# Substitutions in a minibinder for a DinB-like protein

A tyrosine follows a proline in one loop of the target, a DinB-like domain-containing protein from Paenibacillaceae. Together with a helical surface rich in histidines and acidic side chains, this loop forms the site considered here.

Target sequence: MSNSNEEILNIIDTYKNYWVDYSFSDSSWNCSLSEGKATIAEIIGHLLYWDLNLISSAIPAVANNEGIVFPEFDSFNKTAYEYARSVTKDQLLDEFRNTRNDLSQLLLNSLEIIDKPTTTNGVSHCPYTGTPYSLIYIIQEFIDHDAHHKVQMDAIQSR

Starting sequence of the 68-residue binder: MKEKVEKLKERIEEFLEHVGEKYYERALEFLERVNELLERGATEEEFEEFEEELEAYVYEAKTDEQFR

Computed backbone of the complex, before any changes:
């Protein structure tokens, strides 16, 4: 079942604004839930890197009638964590906010392909939900990913 | 109603092929329940409750096994 235009615009807007009102405390910025887990900085860094991947790779692939190729998750995230540790909080947050806005604009300029069936790493349907992959479904998954990390960050900041 | 319940059964069967060990037993329980609904016939209310429970479970498993 395809999404209506209203549903698509609501999904894009939800993703764009997910973190707009979130307060990132200085004292928790480099804290994690436990040893070996990502810090808030590292969480934001990998959210930034995945948004950049959507801009530079996923959306262009679908526009070119190609399947999406996501990088191997753990190594890609490791690179993003290293970047997050190399920059200040203000620099990282500025880049994250600007990139999320740029991504939102690119999605709004891609409405003709946004609900088009595609593959991710050769897979046509989410193995958990059975939903066919499309850019708009992937944005819904990224919203769920944001929500997952918001719970994690809330727990870090409440300590 | 029968077609709706059969579609949920198919979805559970596909999920069982993918789900990790931690969630496998609960997925089997959903399969048993959907088979009971097919055999007995489901009311609209029973179907909606079952579907809601299944969706919550699938979300839990997906979040735990996929998100990093």
């Amino acid at each position: 079942m395809s999404n209506s235009n209203e549903e698509i615009l609501n999904i894009i807007d939800t993703y764009k604004n997910y973190w707009v009102d979130y307060s990132f405390s200085d004292s928790s910025w480099n804290c994690s839930l436990s040893e070996g887990k990502a810090t808030i900085a590292e969480i934001i860094g990998h959210l930034l890197y995945w948004d950049l991947n959507l801009i530079s790779s996923a959306i262009p692939a679908v526009a070119n009638n190609e399947g999406i190729v996501f990088p191997e998750f753990d190594s890609f995230n490791k690179t993003a964590y290293e970047y997050a540790r190399s920059v200040t909080k203000d620099q990282l947050l500025d880049e994250f906010r600007n990139t999320r806005n740029d991504l939102s604009q690119l999605l709004l300029n891609s409405l003709e392909i946004i609900d088009k069936p595609t593959t991710t790493n050769g897979v046509s349907h989410c193995p958990y939900t059975g939903t066919p992959y499309s850019l708009i479904y992937i944005i819904q998954e990224f919203i769920d990913h944001d929500a997952h990390h918001k719970v994690q960050m809330d727990a870090i900041q409440s300590r | 109603m029968k077609e709706k319940v059969e579609k949920l059964k198919e979805r559970i069967e596909e999920f069982l092929e993918h789900v990790g060990e931690k969630y496998y037993e609960r997925a089997l329980e959903f399969l048993e329940r959907v088979n009971e609904l097919l055999e007995r016939g489901a009311t609209e209310e029973e179907f909606e409750e079952f579907e809601e429970e299944l969706e919550a479970y699938v979300y839990e498993a997906k979040t735990d096994e996929q998100f990093r």

Every structure and outcome below is computed, and none comes from measurement. Each trial alters the best design so far, called the template, and is compared with it. All substitutions are in the binder.

## Trial 1. Positions 59, 66 and 67

The substitutions are Y to H at position 59 and Q to V at position 66, in helix 3, and F to Y at position 67, in the tail beyond it. The starting design has no reliable placement on the target, so the old residues have no assignable contacts.

Predicted affinity increases, and the variant becomes the template. H59 rests against target D144, V66 against target Y128, and Y67 against target D144, H145 and H148. Valine offers a nonpolar surface to a ring, and tyrosine adds a hydroxyl near polar groups, but their contributions cannot be separated here.

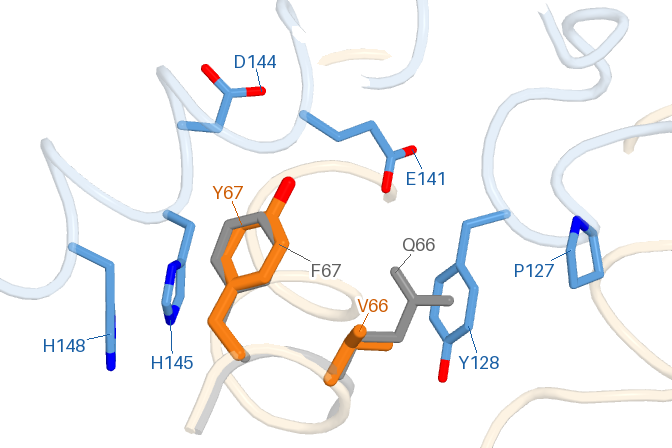
F to Y at position 67 and Q to V at position 66 near target Y128, D144, H145 and H148, with old side chains gray, new ones orange and target residues blue. Only one of the repeated predictions is pictured each time, with dashes for its possible hydrogen bonds; the discussion ignores those that don't recur across predictions.

## Trial 2. Position 58

The substitution is V to A at position 58, where the helix 3 valine lies against target Y128.

By the model, the variant is more likely to bind, and it is carried forward. Alanine only grazes Y128. Less contact hardly explains a gain, though the smaller side chain may leave the ring room to settle.

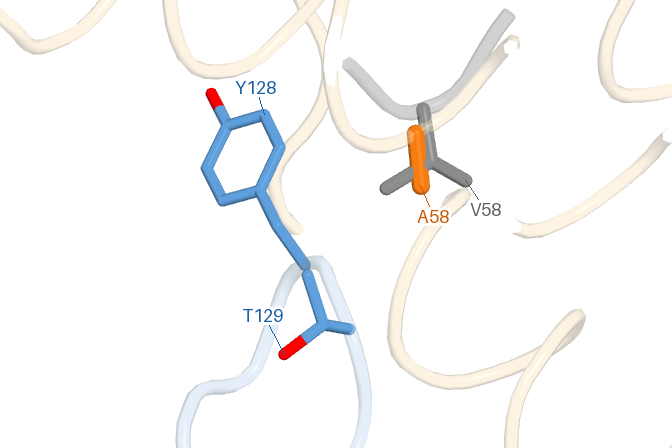
V to A at position 58 beside target Y128 and T129.

## Trial 3. Positions 7, 14 and 63

Helix 1 receives K to A at position 7 and E to L at position 14, and helix 3 receives T to V at position 63. K7 has no lasting target contact, E14 hydrogen-bonds to target H125 and lies against it and P127, and T63 brushes target H148.

Predicted affinity increases, giving a new template. A7 stays clear of the target, L14 covers H125 and P127, and V63 meets H148. Binder H18, A58 and V66 also gain packing with target V123, Y128 and F73, respectively. Nonpolar side chains plausibly suit these ring faces, although no substitution is isolated.

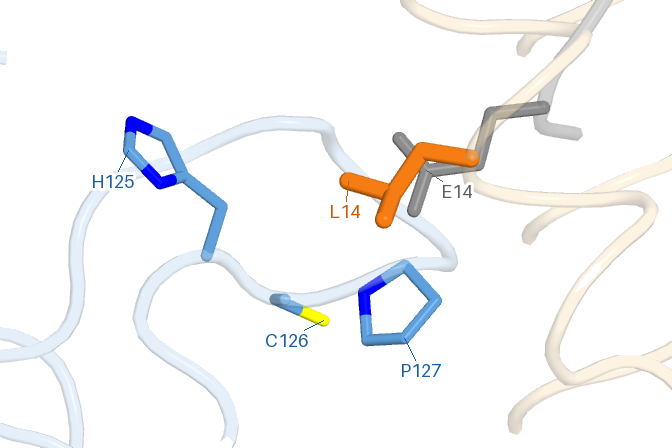
E to L at position 14 beside target H125, C126 and P127.

## Trial 4. Position 65

The substitution is E to Y at position 65 in helix 3, where glutamate hydrogen-bonds to target Y128.

Predicted affinity decreases sharply, so the template stands. The new tyrosine leans on Y128 without the hydrogen bond, suggesting that ring contact is a poor exchange for a well-placed carboxylate.

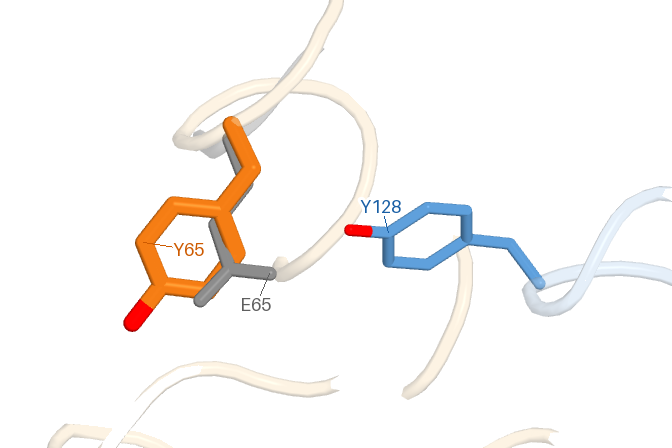
E to Y at position 65 beside target Y128.

## Trial 5. Positions 11, 14, 67 and 68

This trial combines R to A at position 11, L to F at position 14, Y to S at position 67 and R to K at position 68. In helix 1, R11 touches target T129 and G130, and L14 touches target H125 and P127. Y67 now hydrogen-bonds to the side chain and backbone of target E141. R68 forms a salt bridge with target D74, and its backbone hydrogen-bonds to target H46 and H145.

The model finds binding much less likely, and the template is kept. No dependable pose emerges, perhaps because helix 1 and the tail are disturbed together.

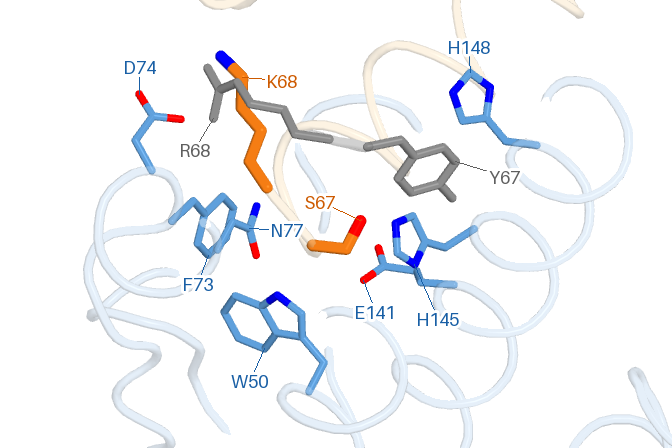
R to K at position 68 and Y to S at position 67 near target D74, E141, H145 and H148.

## Trial 6. Positions 11, 15, 62 and 65

Helix 1 takes R to E at position 11 and F to M at position 15, while helix 3 takes K to V at position 62 and E to H at position 65. On the target, R11 touches T129 and G130, F15 touches P127 and Y128, K62 lies along Y128 and pairs with E141, and E65 bonds to Y128.

A large decrease in predicted affinity leaves the template in place. The variant cannot be positioned reliably, possibly because so much of the pocket around Y128 changes at once.

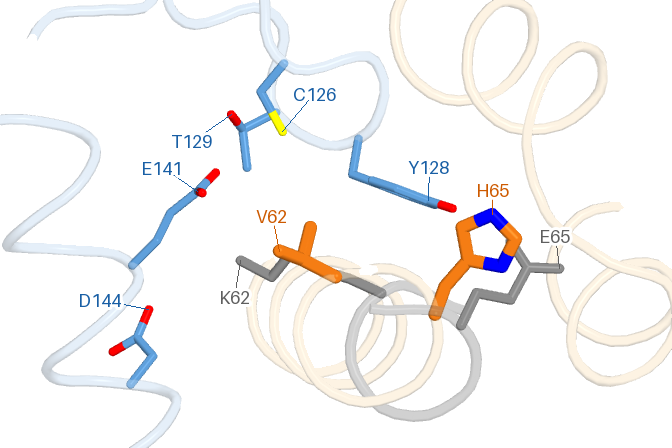
K to V at position 62 and E to H at position 65 near target Y128 and E141.

## Trial 7. Positions 15, 67 and 68

The substitutions are F to V at position 15, Y to F at position 67 and R to P at position 68. F15 covers target P127 and Y128, Y67 bonds to target E141, and R68 pairs with target D74.

Binding is far less likely by the model, and the variant is dropped. Its pose is uncertain. Lost aromatic surface, a missing hydroxyl and proline's constrained backbone could each contribute.

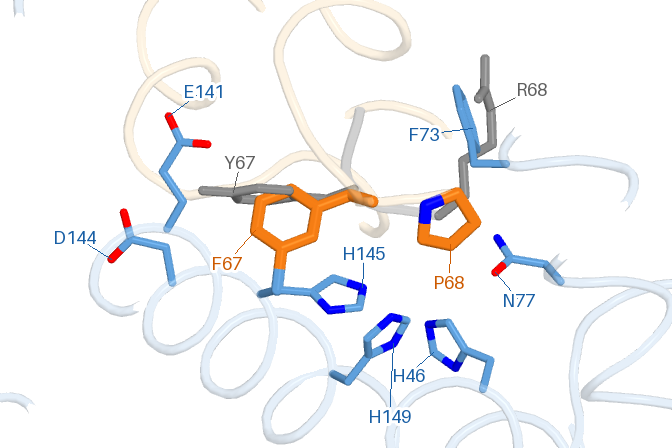
R to P at position 68 and Y to F at position 67 near target H46, E141, D144 and H145.

## Trial 8. Positions 65, 67 and 68

Here the binder receives E to D at position 65, Y to F at position 67 and R to S at position 68. The old side chains bond to target Y128, E141 and D74, respectively.

Predicted affinity decreases greatly, and the template remains. D65 still bonds to Y128, and F67 still lies against target D144, H145 and H148. However, the bonds to E141 disappear, S68 holds no lasting contact, and binder H18 leaves target V123. The tail's lost polar contacts are a plausible cause.

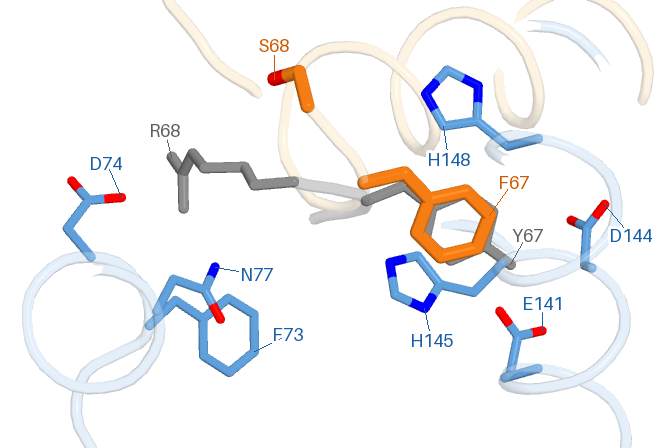
Y to F at position 67 and R to S at position 68 near target D74, E141, D144 and H145.

## Trial 9. Positions 58, 62, 67 and 68

The trial joins A to F at position 58, K to L at position 62, Y to S at position 67 and R to N at position 68. A58 and K62 flank target Y128, K62 and Y67 engage target E141, and R68 reaches target D74.

The variant is much less likely to bind, by the model, and is set aside. It has no trustworthy pose. Phenylalanine may crowd Y128, while leucine cannot form a salt bridge.

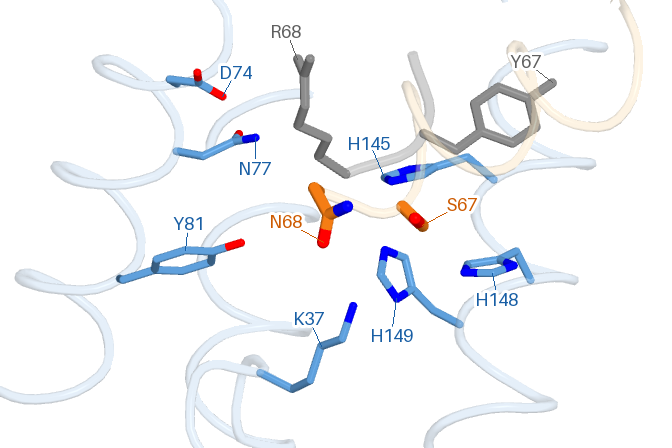
Y to S at position 67 and R to N at position 68 near target D74, H145 and H148.

## Trial 10. Positions 62, 66 and 68

The substitutions are K to M at position 62, V to I at position 66 and R to P at position 68. K62 pairs with target E141, V66 touches target F73 and Y128, and R68 pairs with target D74.

The template stays, as predicted affinity decreases steeply. With no settled pose, the cause is unclear, though the binder loses positive charges that faced acidic partners.

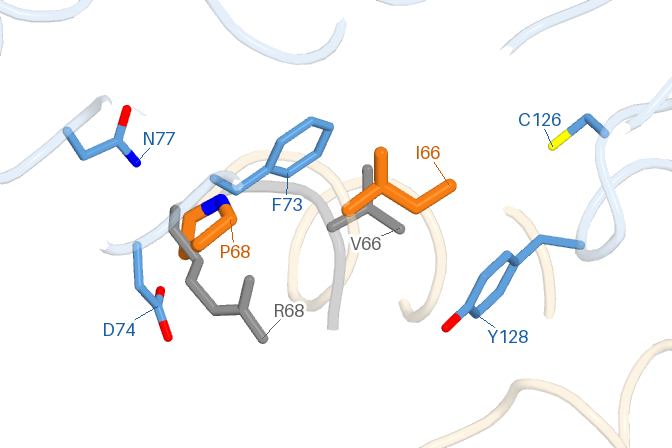
R to P at position 68 and V to I at position 66 near target F73, D74 and Y128.

## Trial 11. Positions 63, 65 and 68

This variant has V to A at position 63, E to H at position 65 and R to L at position 68. The old side chains contact target H148, Y128 and D74, respectively.

The model rates binding far less likely, so nothing is carried forward. The placement is unreliable. Removing the carboxylate at position 65 may matter, as in trial 4, but the other substitutions could share responsibility.

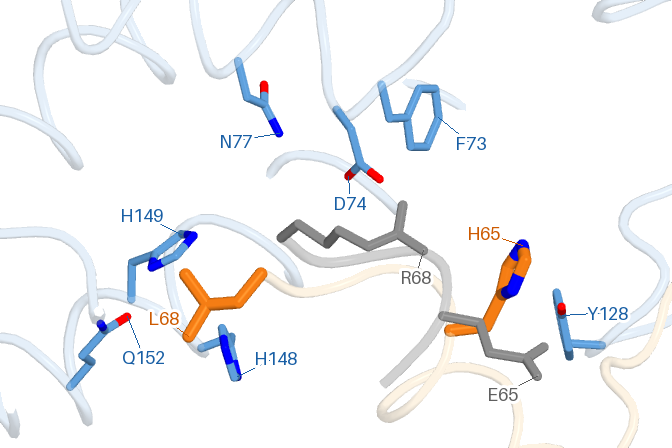
R to L at position 68 and E to H at position 65 near target D74, Y128 and H148.

## Trial 12. Position 67

The substitution is Y to H at position 67. Tyrosine lies against target D144, H145 and H148 and hydrogen-bonds to target E141.

Predicted affinity decreases by a wide margin, and tyrosine is retained. Histidine keeps the packing and gains a backbone hydrogen bond to H148, but loses the bonds to E141. Its shorter side chain probably cannot reach as far as the tyrosine hydroxyl.

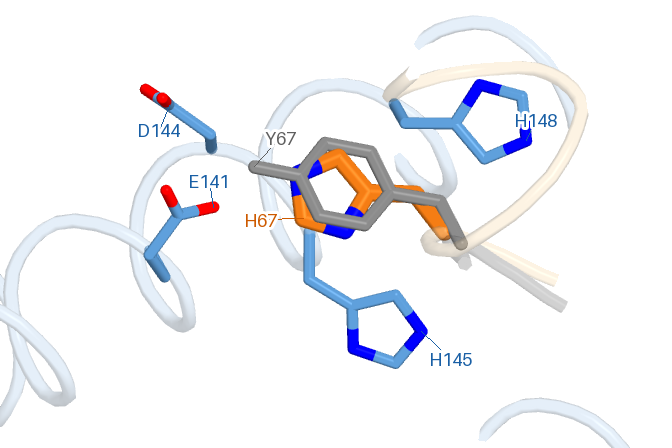
Y to H at position 67 beside target E141, D144, H145 and H148.

## Trial 13. Position 65

The substitution is E to D at position 65, whose glutamate hydrogen-bonds to target Y128.

By the model, binding is less likely, and the template keeps glutamate. Aspartate both bonds to Y128 and rests against it, so the contacts do not explain the decline, though its shorter reach may strain the geometry. The loss is milder than in trial 8, which suggests that the tail substitutions added to the cost there.

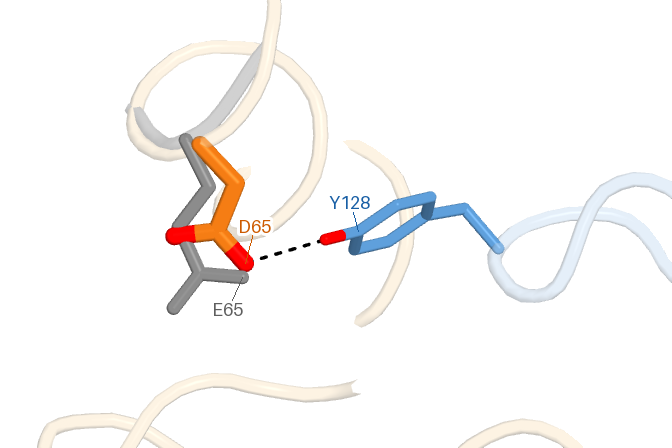
E to D at position 65 beside target Y128.

## Trial 14. Positions 35, 51, 66 and 68

The substitutions are N to E at position 35 in helix 2, E to K at position 51 and V to F at position 66 in helix 3, and R to N at position 68. N35 and E51 have no lasting target contacts. V66 touches target F73 and Y128, and R68 bonds to target D74, H46 and H145.

Predicted affinity increases, and this variant becomes the template. E35 and K51 remain off the interface, F66 meets F73 and Y128, and N68 merely brushes target K37, Y81 and H148. The backbones of binder H18 and Y67 gain hydrogen bonds to target Y128 and H148, respectively, while H18 leaves target V123.

The larger ring may fit better between the target's aromatic residues, though it is not tested alone. The salt bridge to D74 is evidently dispensable in this combination.

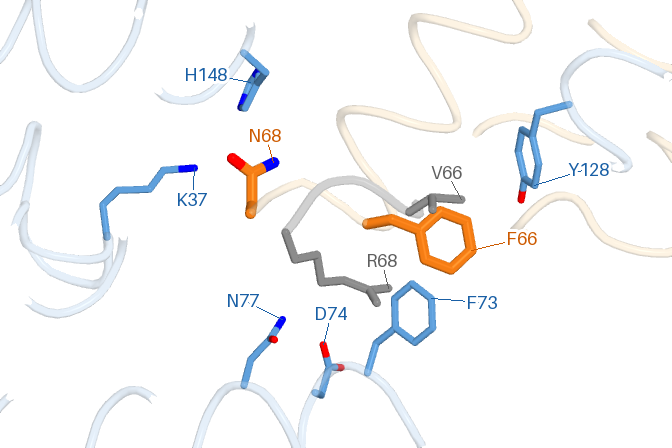
R to N at position 68 and V to F at position 66 near target K37, F73, D74 and Y128.

## Trial 15. Positions 58, 62, 66 and 67

The trial combines A to I at position 58, K to R at position 62, F to D at position 66 and Y to Q at position 67. A58, K62 and F66 border target Y128. In this template, K62 pairs with target E141 and D144, and Y67 hydrogen-bonds to that same aspartate.

Binding becomes much less likely in the model, and the template holds. No convincing pose is found. Among several possible causes, aspartate puts a charge where a ring met target F73 and Y128.

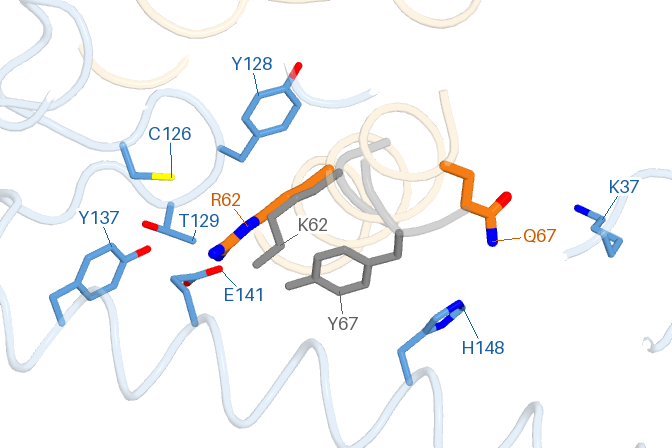
Y to Q at position 67 and K to R at position 62, laid onto the template's pose near target Y128, E141 and H148.

## Trial 16. Position 14

The substitution is L to F at position 14, where leucine covers target H125 and P127.

Predicted affinity decreases strongly, so leucine stays. Phenylalanine touches the same residues, and binder K62 gains packing with target E141, but the backbone bonds from binder H18 to target Y128 and from binder Y67 to target H148 vanish. The bulkier ring may shift the whole binder.

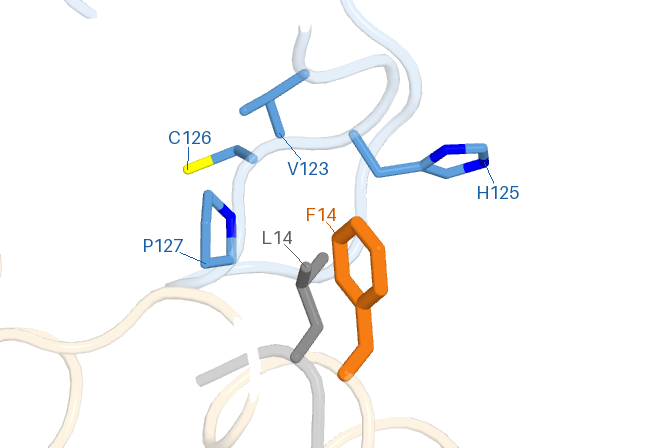
L to F at position 14 beside target V123, H125, C126 and P127.

## Trial 17. Position 67

The substitution is Y to F at position 67. Tyrosine lies against target D144, H145 and H148, hydrogen-bonds to D144, and bonds through its backbone to target H148 and H149.

The variant is far less likely to bind, by the model, and is discarded. Phenylalanine preserves the packing but none of these hydrogen bonds, and binder H18 loses its bond to target Y128. Since only a hydroxyl is removed, that group probably anchors the tail.

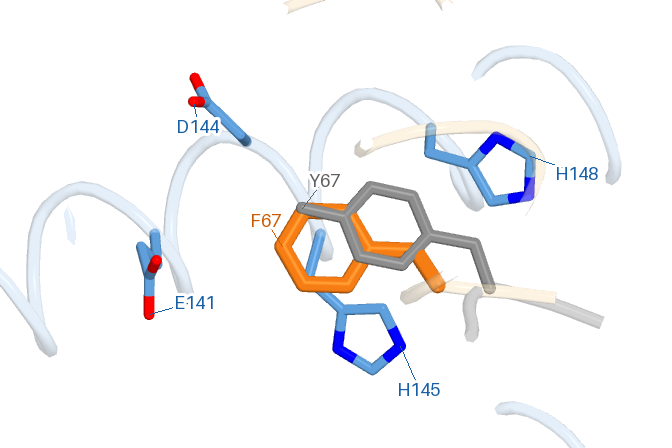
Y to F at position 67 beside target E141, D144, H145 and H148.

## Trial 18. Positions 18, 19, 62 and 68

The substitutions are H to Y at position 18, V to I at position 19, K to V at position 62 and N to F at position 68. On the target, H18 touches P127 and bonds to Y128, V19 grazes Y128 from the loop after helix 1, K62 pairs with E141 and D144, and N68 brushes K37, Y81 and H148.

Predicted affinity decreases heavily, leaving the template unchanged. The pose is unresolved, and the loss of lysine's salt bridges is one possible reason.

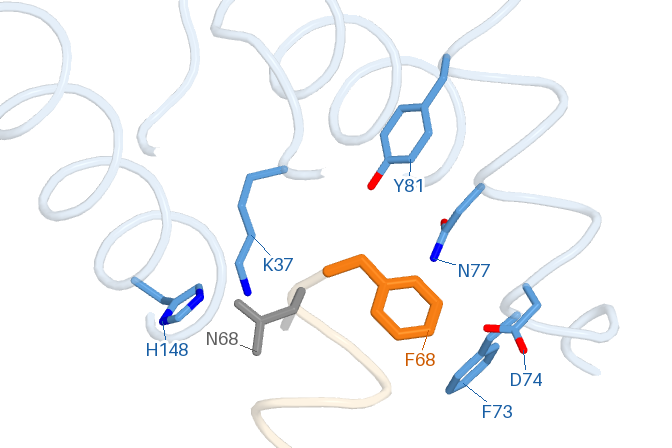
N to F at position 68 near target K37, Y81 and H148.

## Trial 19. Positions 18, 58 and 67

This variant carries H to I at position 18, A to W at position 58 and Y to F at position 67. H18 contacts target P127 and Y128, A58 lies against that tyrosine, and Y67 bonds to target D144, H148 and H149.

The model makes binding much less likely, and the template is retained. The variant lacks a reliable pose. Removing the hydroxyl is already costly alone, and tryptophan may also crowd Y128.

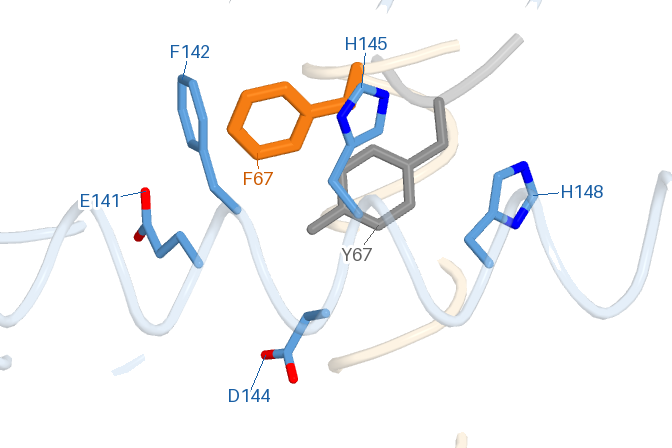
Y to F at position 67 near target E141, D144, H145 and H148.

## The resulting design

The best design is the template from trial 14, which also carries the substitutions of trials 1, 2 and 3. By the model, it is far more likely to bind than the start, and its interface is predicted with confidence.

Final sequence: MKEKVEALKERIELFLEHVGEKYYERALEFLERVEELLERGATEEEFEEFKEELEAYAHEAKVDEFYN

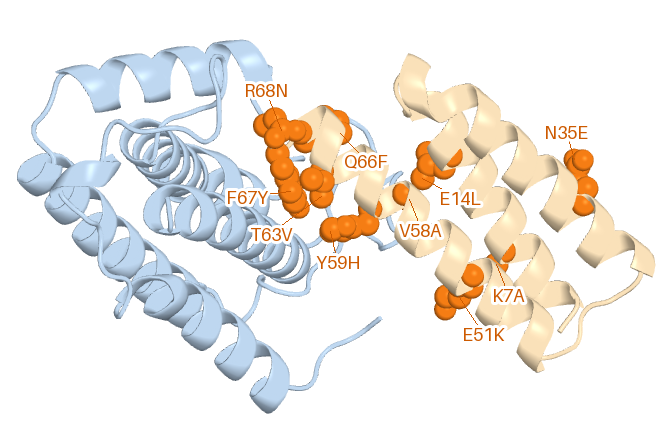
The final complex, with the target pale blue, the binder pale orange and side chains that differ from the start as orange spheres.

## What the target asks of a binder

The predictions favor enclosing target Y128 between helices 1 and 3. Binder F15, H18, A58, A61, K62, E65 and F66 surround it, while L14 covers target H125 and P127, and R11 bonds to the backbone of target T129. Single substitutions support a small side chain at position 58, leucine over phenylalanine at position 14, and glutamate over aspartate or tyrosine at position 65.

On the target's helical surface, they favor tyrosine at binder position 67, with a ring to lie against H145 and H148 and a hydroxyl to reach an acidic partner. Lysine at position 62 and histidine at position 59 complement the target's acidic residues, while valine at position 63 and phenylalanine at position 66 meet its rings, although these choices are never varied alone. Position 68 need not be arginine.

The predictions argue against extra bulk at positions 14 and 58, removing the carboxylate at position 65, and replacing the tyrosine at position 67, even with a similar ring.